# Single and paired swaps in an antibody Fv against a sulfurtransferase

The starting design is an antibody Fv that sits across a stretch of loops and short helices on a sulfurtransferase from Paracoccaceae. All structures here are computed, and every effect on binding is a judgment drawn from the predicted interface, not a measurement.

Target: MFGFLRRSGRAIPEIEASDAIEMSRTGSLVLIDVREDGEVKETGRAKGALHIPLGALKKYADPESPHHLHELGAAPAIAVYCVVGGRAENAAKMLRQMGYEEVYNLVGLKQWLAAGGELEG

Starting design: VH: EVQLVQSGPELKKPGASVKVSCKASGYISNIGKYNWVRQAPGQGLEWMGWIVIFTGKPTYADDFKGRFVFSLDTSVSTAYLQISSLKAEDTAVYYCERLPGPPNWGQGTLVTVSS VL: DIQVTQSPSSLSASVGDRVTITCITSTDVEIFVNWYQQKPGKVPKLLISGANRLEPGVPSRFSGSGSGTDFTLTISSLQPEDVATYYCLQVHKFPLTFGQGTKVEIK

Backbone model:
């Protein structure tokens, strides 16, 4: 095993949407949609995703919060998406600071849909 | 598949100390916290506080600041509650719960403090 | 601290009855109330989180409702195995605070 994981740890790794679909289906990955309420209302969200706007992320994901979601404690991996990936990268960095180890940037809902992902909402 | 096993019952005299353990198995993530909850005989549940696994940072309800200390040994996946200068009013069942994730409670540890 | 008051403190009902337990908080806790069941001699069990989200494996006769300061746990048709003490817990602000409990018995 190389020390290569440490060299990639500065940037949040991207995950291919086809992998995210499969891992979400099997329970190996939890998706977080960090878009605002209005954006999600307009499009729906990825099937099975938790909707947590970026500004609410500490409230629901930080273990120091009394609102910490049950789903996140069981998650083997987390992938975050927004529209173009900027908010998702920020969210992923916040999650790493809270102690989440397997965190990925899925970029946006467009990538999910292009790979055949289903919507809900 | 997740399990929390607490140490056995304790009988102590006033002024002594006790350390209750809560060993976790079946968990795949270090994200979360251990809650500690007290239940005096015939009484309701009382939240004592928690300890965050990743940081080791404890948070105590006001009535439990001082004599009550939460700690972790991550090498054996175990949380601890230590109570110093035991008083008769500390007689209770002490529960641990690990959150978030599949909700699971330890079986409880009866601590009896009597002269 | 946020005060949490449950009512009634105890109740006795027949099998099949609809049972309602209320939980009133001293300040607005949004939806952040959990409900726990503790059967005699057993450890507590989470039934409902976020005021109305039923936990996996909990029978559908249990439901929760409310927001703000007024919260309700309902058992639509009481069963013998539902004999327990029920607790609400506000999880909005530190310190987390339990209600005093409601003891449910079969008449």
């Amino acid at each position: 095993m190389f020390g290569f994981l440490r060299r990639s740890g500065r940037a949040i790794p991207e995950i291919e949407a086809s992998d995210a679909i499969e891992m979400s289906r099997t329970g190996s990955l939890v998706l977080i949609d960090v878009r605002e309420d209005g954006e999600v209302k307009e499009t729906g969200r990825a099937k099975g995703a938790l909707h947590i706007p970026l500004g609410a992320l500490k409230k629901y994901a930080d273990p120091e919060s009394p609102h910490h979601l049950h789903e996140l404690g069981a998650a083997p991996a987390i992938a975050v998406y927004c529209v173009v990936g900027g908010r998702a990268e920020n969210a992923a960095k916040m999650l790493r600071q809270m102690g989440y180890e397997e965190v990925y940037n899925l970029v946006g809902l467009k990538q999910w849909l292009a790979a055949g992902g289903e919507l809900e909402g | 598949e997740v399990q929390l096993v607490q140490s056995g019952p304790e009988l102590k005299k006033p002024g002594a100390s006790v350390k209750v353990s809560c060993k976790a198995s079946g968990y795949i993530s270090n994200i979360g916290k251990y809650n500690w909850v007290r239940q005096a005989p015939g009484q309701g549940l009382e939240w004592m506080g928690w300890i965050v696994i990743f940081t080791g940072k404890p948070t105590y309800a006001d009535d439990f600041k001082g004599r009550f200390v939460f700690s972790l040994d991550t090498s054996v996946s175990t949380a601890y509650l230590q109570i110093s200068s035991l008083k008769a009013e500390d007689t209770a069942v002490y529960y641990c719960e690990r959150l978030p994730g599949p909700p699971n409670w330890g079986q409880g540890t009866l601590v009896t403090v009597s002269s | 601290d946020i005060q949490v008051t449950q009512s009634p403190s105890s109740l006795s009902a027949s099998v099949g009855d609809r049972v309602t337990i209320t939980c009133i908080t001293s300040t607005d806790v949004e939806i952040f109330v959990n409900w726990y069941q503790q059967k005699p001699g057993k450890v507590p069990k989470l039934l409902i989180s976020g005021a109305n989200r039923l936990e996996p494996g909990v029978p559908s006769r249990f439901s929760g409702s409310g927001s703000g300061t007024d919260f309700t746990l309902t058992i639509s048709s009481l069963q013998p195995e539902d004999v327990a003490t029920y607790y609400c817990l506000q999880v909005h602000k530190f310190p987390l605070t339990f209600g005093q409990g409601t003891k449910v018995e079969i008449k």

Residues are numbered sequentially along each chain. Antibody residues are labelled VH or VL, and all others belong to the target.

The target's loop from Pro63 to Leu69 lies at the centre of the site. VH Lys33 hydrogen-bonds to the backbone of Pro63 and Ser65, VH Val52 rests against Pro63 and Glu64, and VH Trp50 and VL Phe94 flank Pro66. Salt bridges join VH Lys57 to Glu64 and VL Glu30 to Lys59. CDR-H3 lies beside His70, while VH Ile31 and VH Phe54 cover the patch from Met98 to Tyr100. Each step is compared with the parent, meaning the best design so far.

Step 1. Swapping VH Lys33 to Ala and VH Phe54 to Ile is predicted to be deleterious. In the parent, the CDR-H1 lysine bonds to the backbone of Pro63 and Ser65, and the CDR-H2 ring lies over Met98 and Gly99. Alanine cannot make those bonds, and isoleucine offers no flat face. Either loss could matter, but the variant has no reliable modelled position, and the swaps cannot be judged separately.

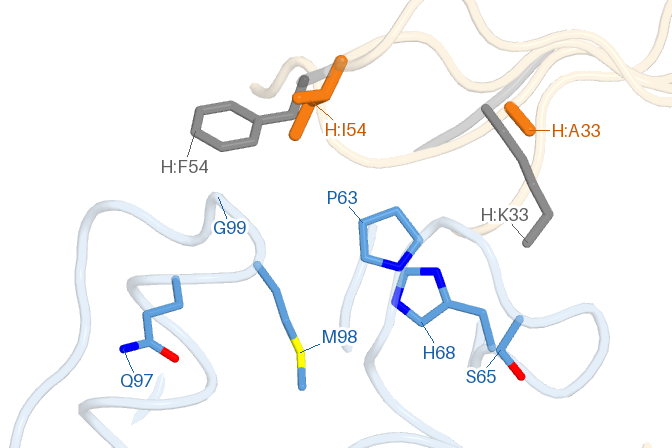
VH Lys33 to Ala and VH Phe54 to Ile near Pro63, Ser65, Met98 and Gly99, with old side chains gray, new ones orange and target residues blue. Only one of the repeated predictions is pictured each time, with dashes for its possible hydrogen bonds; only those that persist from model to model count as bonds in the text.

Step 2. VL Glu30 to Tyr, together with VL Leu96 to Phe, also has a deleterious predicted effect. The first swap removes the CDR-L1 charge that pairs with Lys59. The second enlarges a CDR-L3 side chain that only grazes Pro66. The complex becomes uncertain, so lost charge and added bulk both remain possible causes.

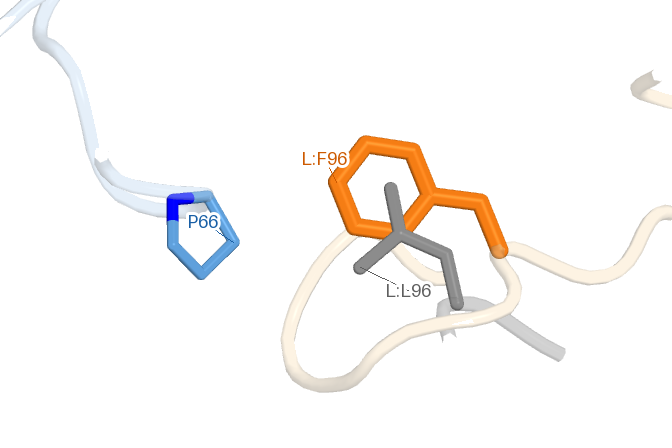
VL Leu96 to Phe beside target Pro66.

Step 3. On its own, VL Leu96 to Tyr is predicted to be strongly deleterious. The leucine's light contact with Pro66 might suggest space to fill, yet no dependable arrangement emerges with tyrosine. Both variants carrying a ring here fare worse, which suggests there is little room beside the central loop.

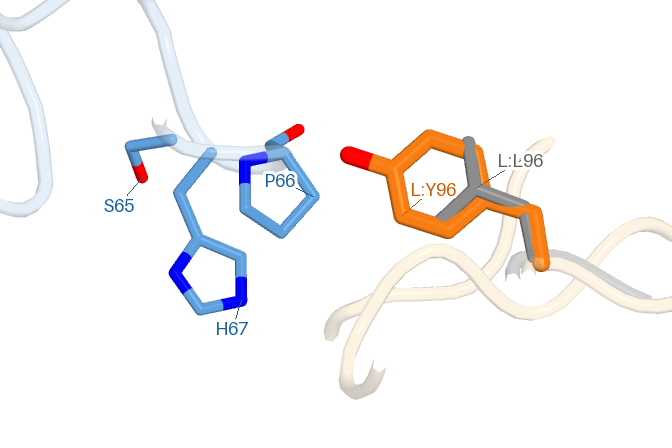
VL Leu96 to Tyr, laid onto the parent's pose, with target Ser65, Pro66 and His67.

Step 4. The prediction for VH Ile28 to Asp is neutral. At the edge of CDR-H1, isoleucine just brushes Ala74 and Pro76, and aspartate finds no lasting partner. That fringe contact seems to contribute little. The starting design remains the parent.

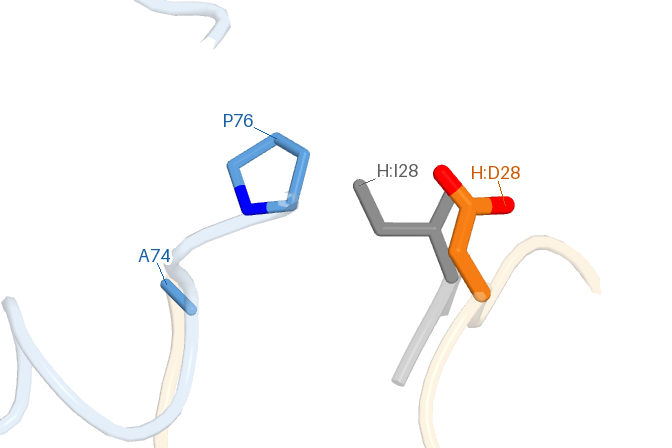
VH Ile28 to Asp near target Ala74 and Pro76.

Step 5. VH Pro100 to Gly is predicted to be beneficial. The CDR-H3 proline sits against His68, Leu69, His70 and Gly73, whereas glycine forms a backbone-to-backbone hydrogen bond with Ala74. Unlike proline, glycine has a backbone NH and bends freely, which may let the loop settle differently. VH Gly101 loses its bond to His70, but VL Glu55 now touches and hydrogen-bonds to that histidine, and VH Asn30 bonds to Glu101. This variant becomes the parent.

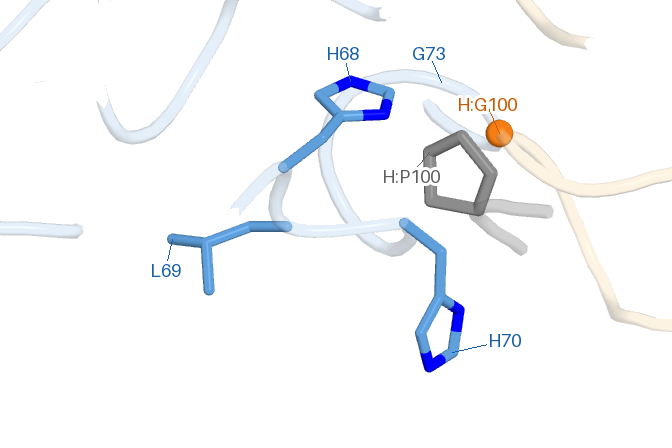
VH Pro100 to Gly with target His68, Leu69, His70 and Gly73.

Step 6. A strongly deleterious effect is predicted for VL Phe32 to Leu. The CDR-L1 ring nestles against Lys59, Tyr60 and His67, and with leucine the Fv can no longer be placed with confidence. Keeping the position hydrophobic is evidently not enough in this parent.

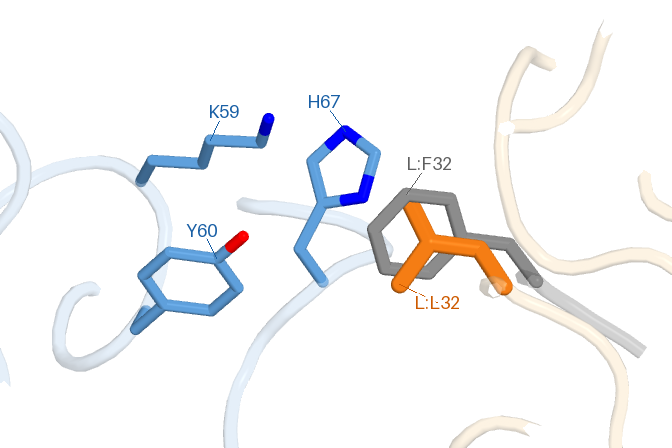
VL Phe32 to Leu with target Lys59, Tyr60 and His67.

Step 7. Combining VH Val52 to Gly with VH Gly101 to Lys is predicted to be highly deleterious. One swap strips away the side chain that meets Pro63 and Glu64. The other puts a long, charged chain where CDR-H3 skims His70, Gly73 and Ala74. A cavity or crowding could be responsible, but the model is too uncertain to say which.

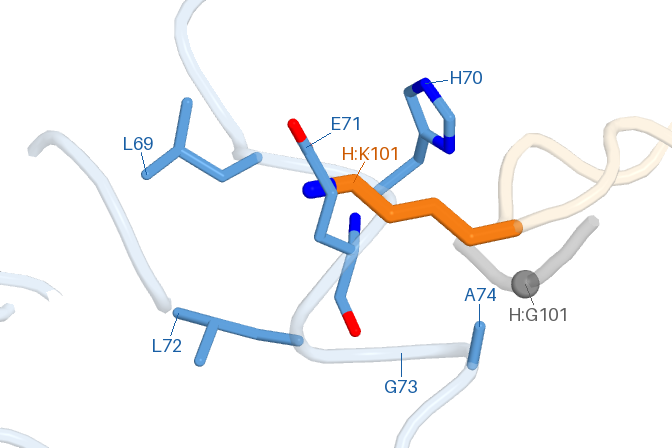
VH Gly101 to Lys, laid onto the parent's pose, with target residues Leu69 through Ala74.

Step 8. VH Val52 to Trp comes out as strongly deleterious in the prediction, with no settled geometry for the complex. Valine already reaches Pro63 and Glu64, so the much larger indole probably does not fit. Alongside the previous step, this hints that a modest side chain suits the position.

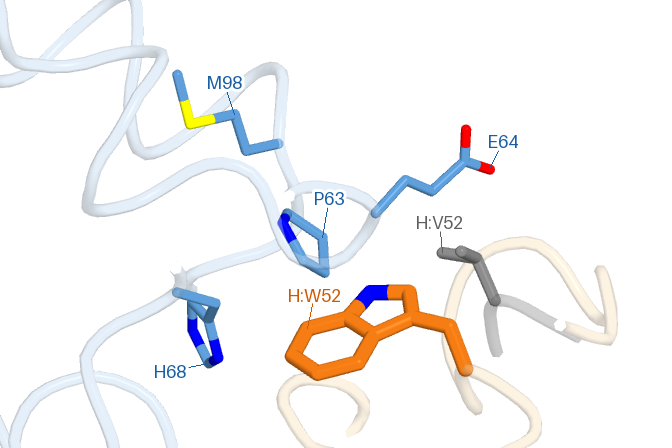
VH Val52 to Trp with target Pro63, Glu64, His68 and Met98.

Step 9. Changing VL Phe32 to Thr is predicted to be strongly deleterious. A short, branched, polar side chain replaces the ring against Lys59, Tyr60 and His67. As with leucine, the Fv's placement becomes unreliable, leaving no new contacts to interpret.

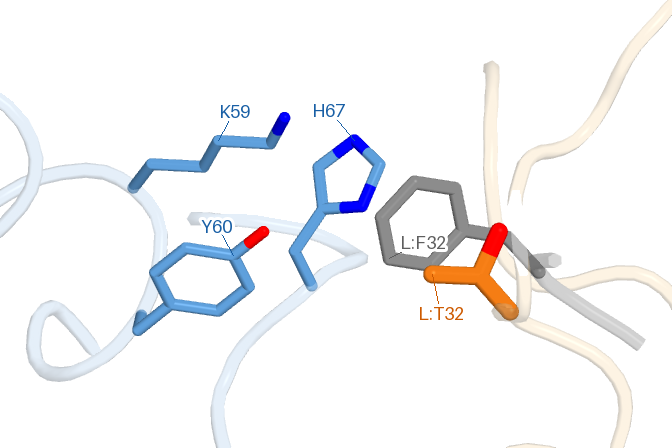
VL Phe32 to Thr with target Lys59, Tyr60 and His67.

Step 10. For VH Gly101 to Pro, the predicted effect is deleterious. Proline presses on Ala74, which glycine only skims, but neighbouring VH Gly100 loses its backbone bond to that residue. VL Glu55 also loses its close packing with His70. A stiffer CDR-H3 may cost more than the added contact returns.

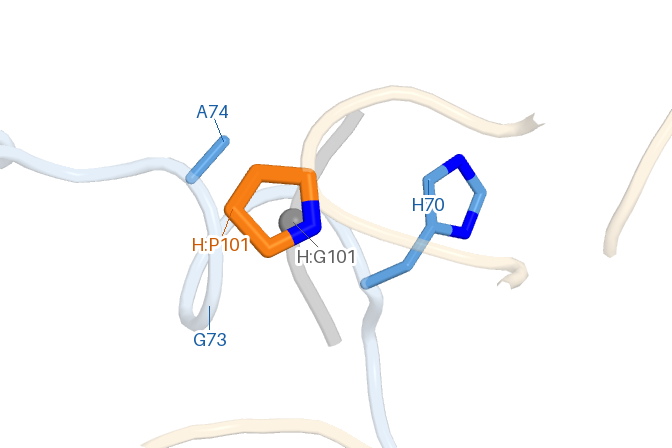
VH Gly101 to Pro with target His70, Gly73 and Ala74.

Step 11. VH Ser29 to Asp is predicted to be neutral. Both residues make only glancing contact with Gly73 from CDR-H1, and the new charge gains no partner. VL Glu55 again eases away from His70, here with no evident penalty. The swap is not kept.

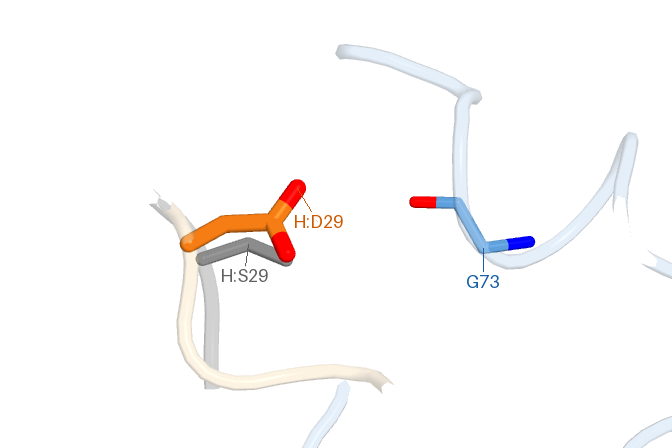
VH Ser29 to Asp near target Gly73.

Step 12. A neutral result is predicted for VL Val91 to Gly. With or without a side chain, this CDR-L3 position lies just within reach of Pro66 and His67, so valine appears to add little. The packing of VL Glu55 against His70 is lost, and the parent stays the one from step 5.

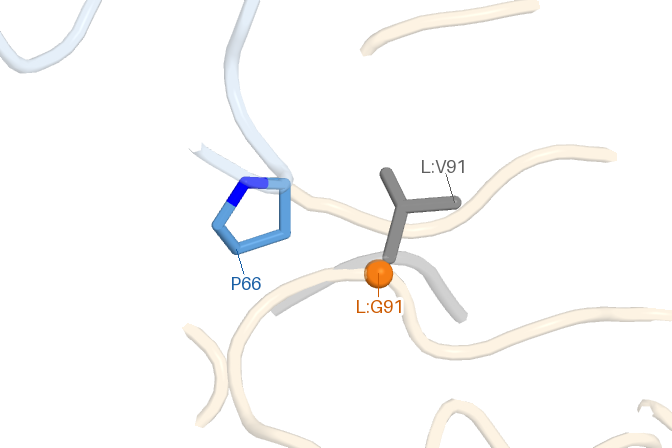
VL Val91 to Gly near target Pro66.

Step 13. Together, VH Ile28 to Thr and VL Phe32 to Tyr are predicted to be beneficial. Neither residue at VH 28 holds a persistent target contact. The tyrosine stays against Lys59 and His67 and adds hydrogen bonds to Lys59 and Tyr60, making it the likelier contributor, though it is not tested alone. Elsewhere, VH Ser29 and VH Lys33 gain bonds to the backbone of Gly73 and Ser65 respectively, and VH Leu99 meets His70. The bonds from VH Asn30 to Glu101, VH Thr55 to Glu64 and VH Gly100 to Ala74 disappear. Both swaps carry forward.

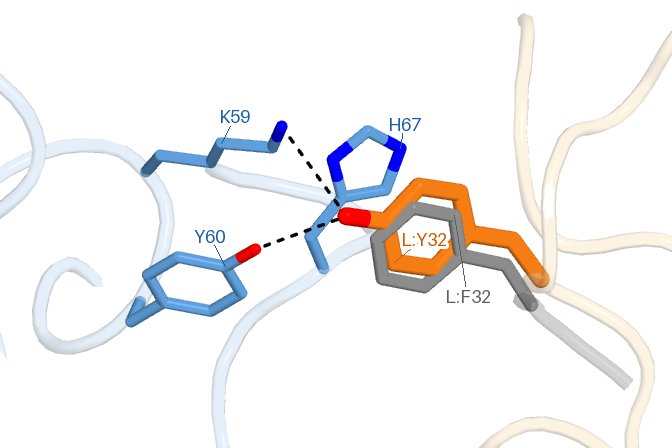
VL Phe32 to Tyr with target Lys59, Tyr60 and His67.

Step 14. Pairing VH Phe54 to Arg with VL Phe94 to Leu gives a beneficial prediction. Arginine still lies along Met98 and Gly99 and adds hydrogen bonds to the backbone of Gln97 and Met98. Exposed carbonyls at a helix end are natural partners for its positively charged tip. The leucine gives up the ring's contact with Pro66, and its own share in the result is unknown. VH Gly100 regains its bond to Ala74, while VH Gly101 loses a backbone bond to His70. The pair enters the parent.

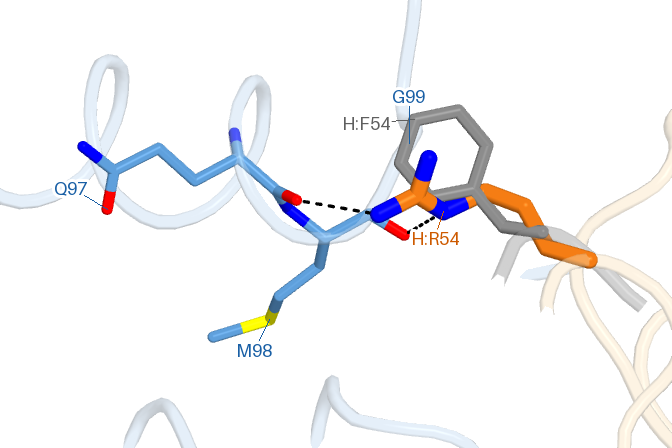
VH Phe54 to Arg with target Gln97, Met98 and Gly99.

Step 15. VL Tyr32 to Ala is predicted to be beneficial, and it is kept. The hydrogen bonds to Lys59 and Tyr60 vanish, and alanine scarcely reaches His67. However, VL Glu30 regains its salt bridge with Lys59, and VL His92 trades a backbone bond to His67 for close packing against it. Removing the ring may give these neighbours better access. The contacts do not explain why leucine and threonine fare so differently, although both are branched and were tried in an earlier parent.

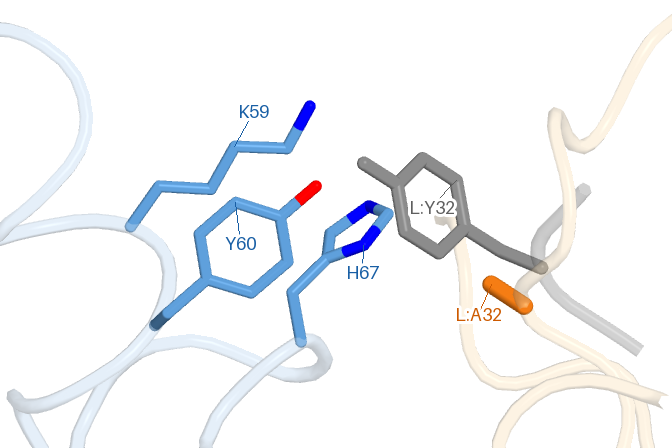
VL Tyr32 to Ala with target Lys59, Tyr60 and His67.

The design from step 15 is the best overall, with a confidently modelled interface and predicted binding far better than the start. It carries VH Ile28 to Thr, VH Phe54 to Arg, VH Pro100 to Gly, VL Phe32 to Ala and VL Phe94 to Leu.

Final design: VH: EVQLVQSGPELKKPGASVKVSCKASGYTSNIGKYNWVRQAPGQGLEWMGWIVIRTGKPTYADDFKGRFVFSLDTSVSTAYLQISSLKAEDTAVYYCERLGGPPNWGQGTLVTVSS VL: DIQVTQSPSSLSASVGDRVTITCITSTDVEIAVNWYQQKPGKVPKLLISGANRLEPGVPSRFSGSGSGTDFTLTISSLQPEDVATYYCLQVHKLPLTFGQGTKVEIK

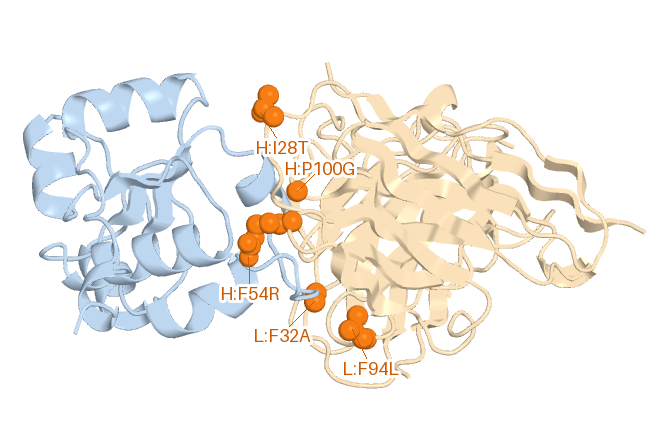
The whole final complex, with the target pale blue, the Fv pale orange and side chains that differ from the start as orange spheres.

For this target, the predictions favor a close fit around the central loop, with a hydrogen-bond donor at VH Lys33, a compact hydrophobic side chain at VH Val52 and an aromatic face at VH Trp50. Complementary charges surround it: VH Lys57 with Glu64, VL Glu30 with Lys59, and VL Arg53 with Glu71. VH Ile31 and VH Arg54 cover the patch around Gly99, where arginine also bonds to the backbone. VL His92 engages His67, while VH Leu99, VH Pro103 and VL Glu55 gather around His70.

The predictions also favor flexible glycines at VH 100 and 101. They weigh against proline there, large rings at VH 52 or VL 96, and leucine or threonine at VL 32, where alanine does best in the final setting. The swaps tried alone at VH 28, VH 29 and VL 91 make little predicted difference.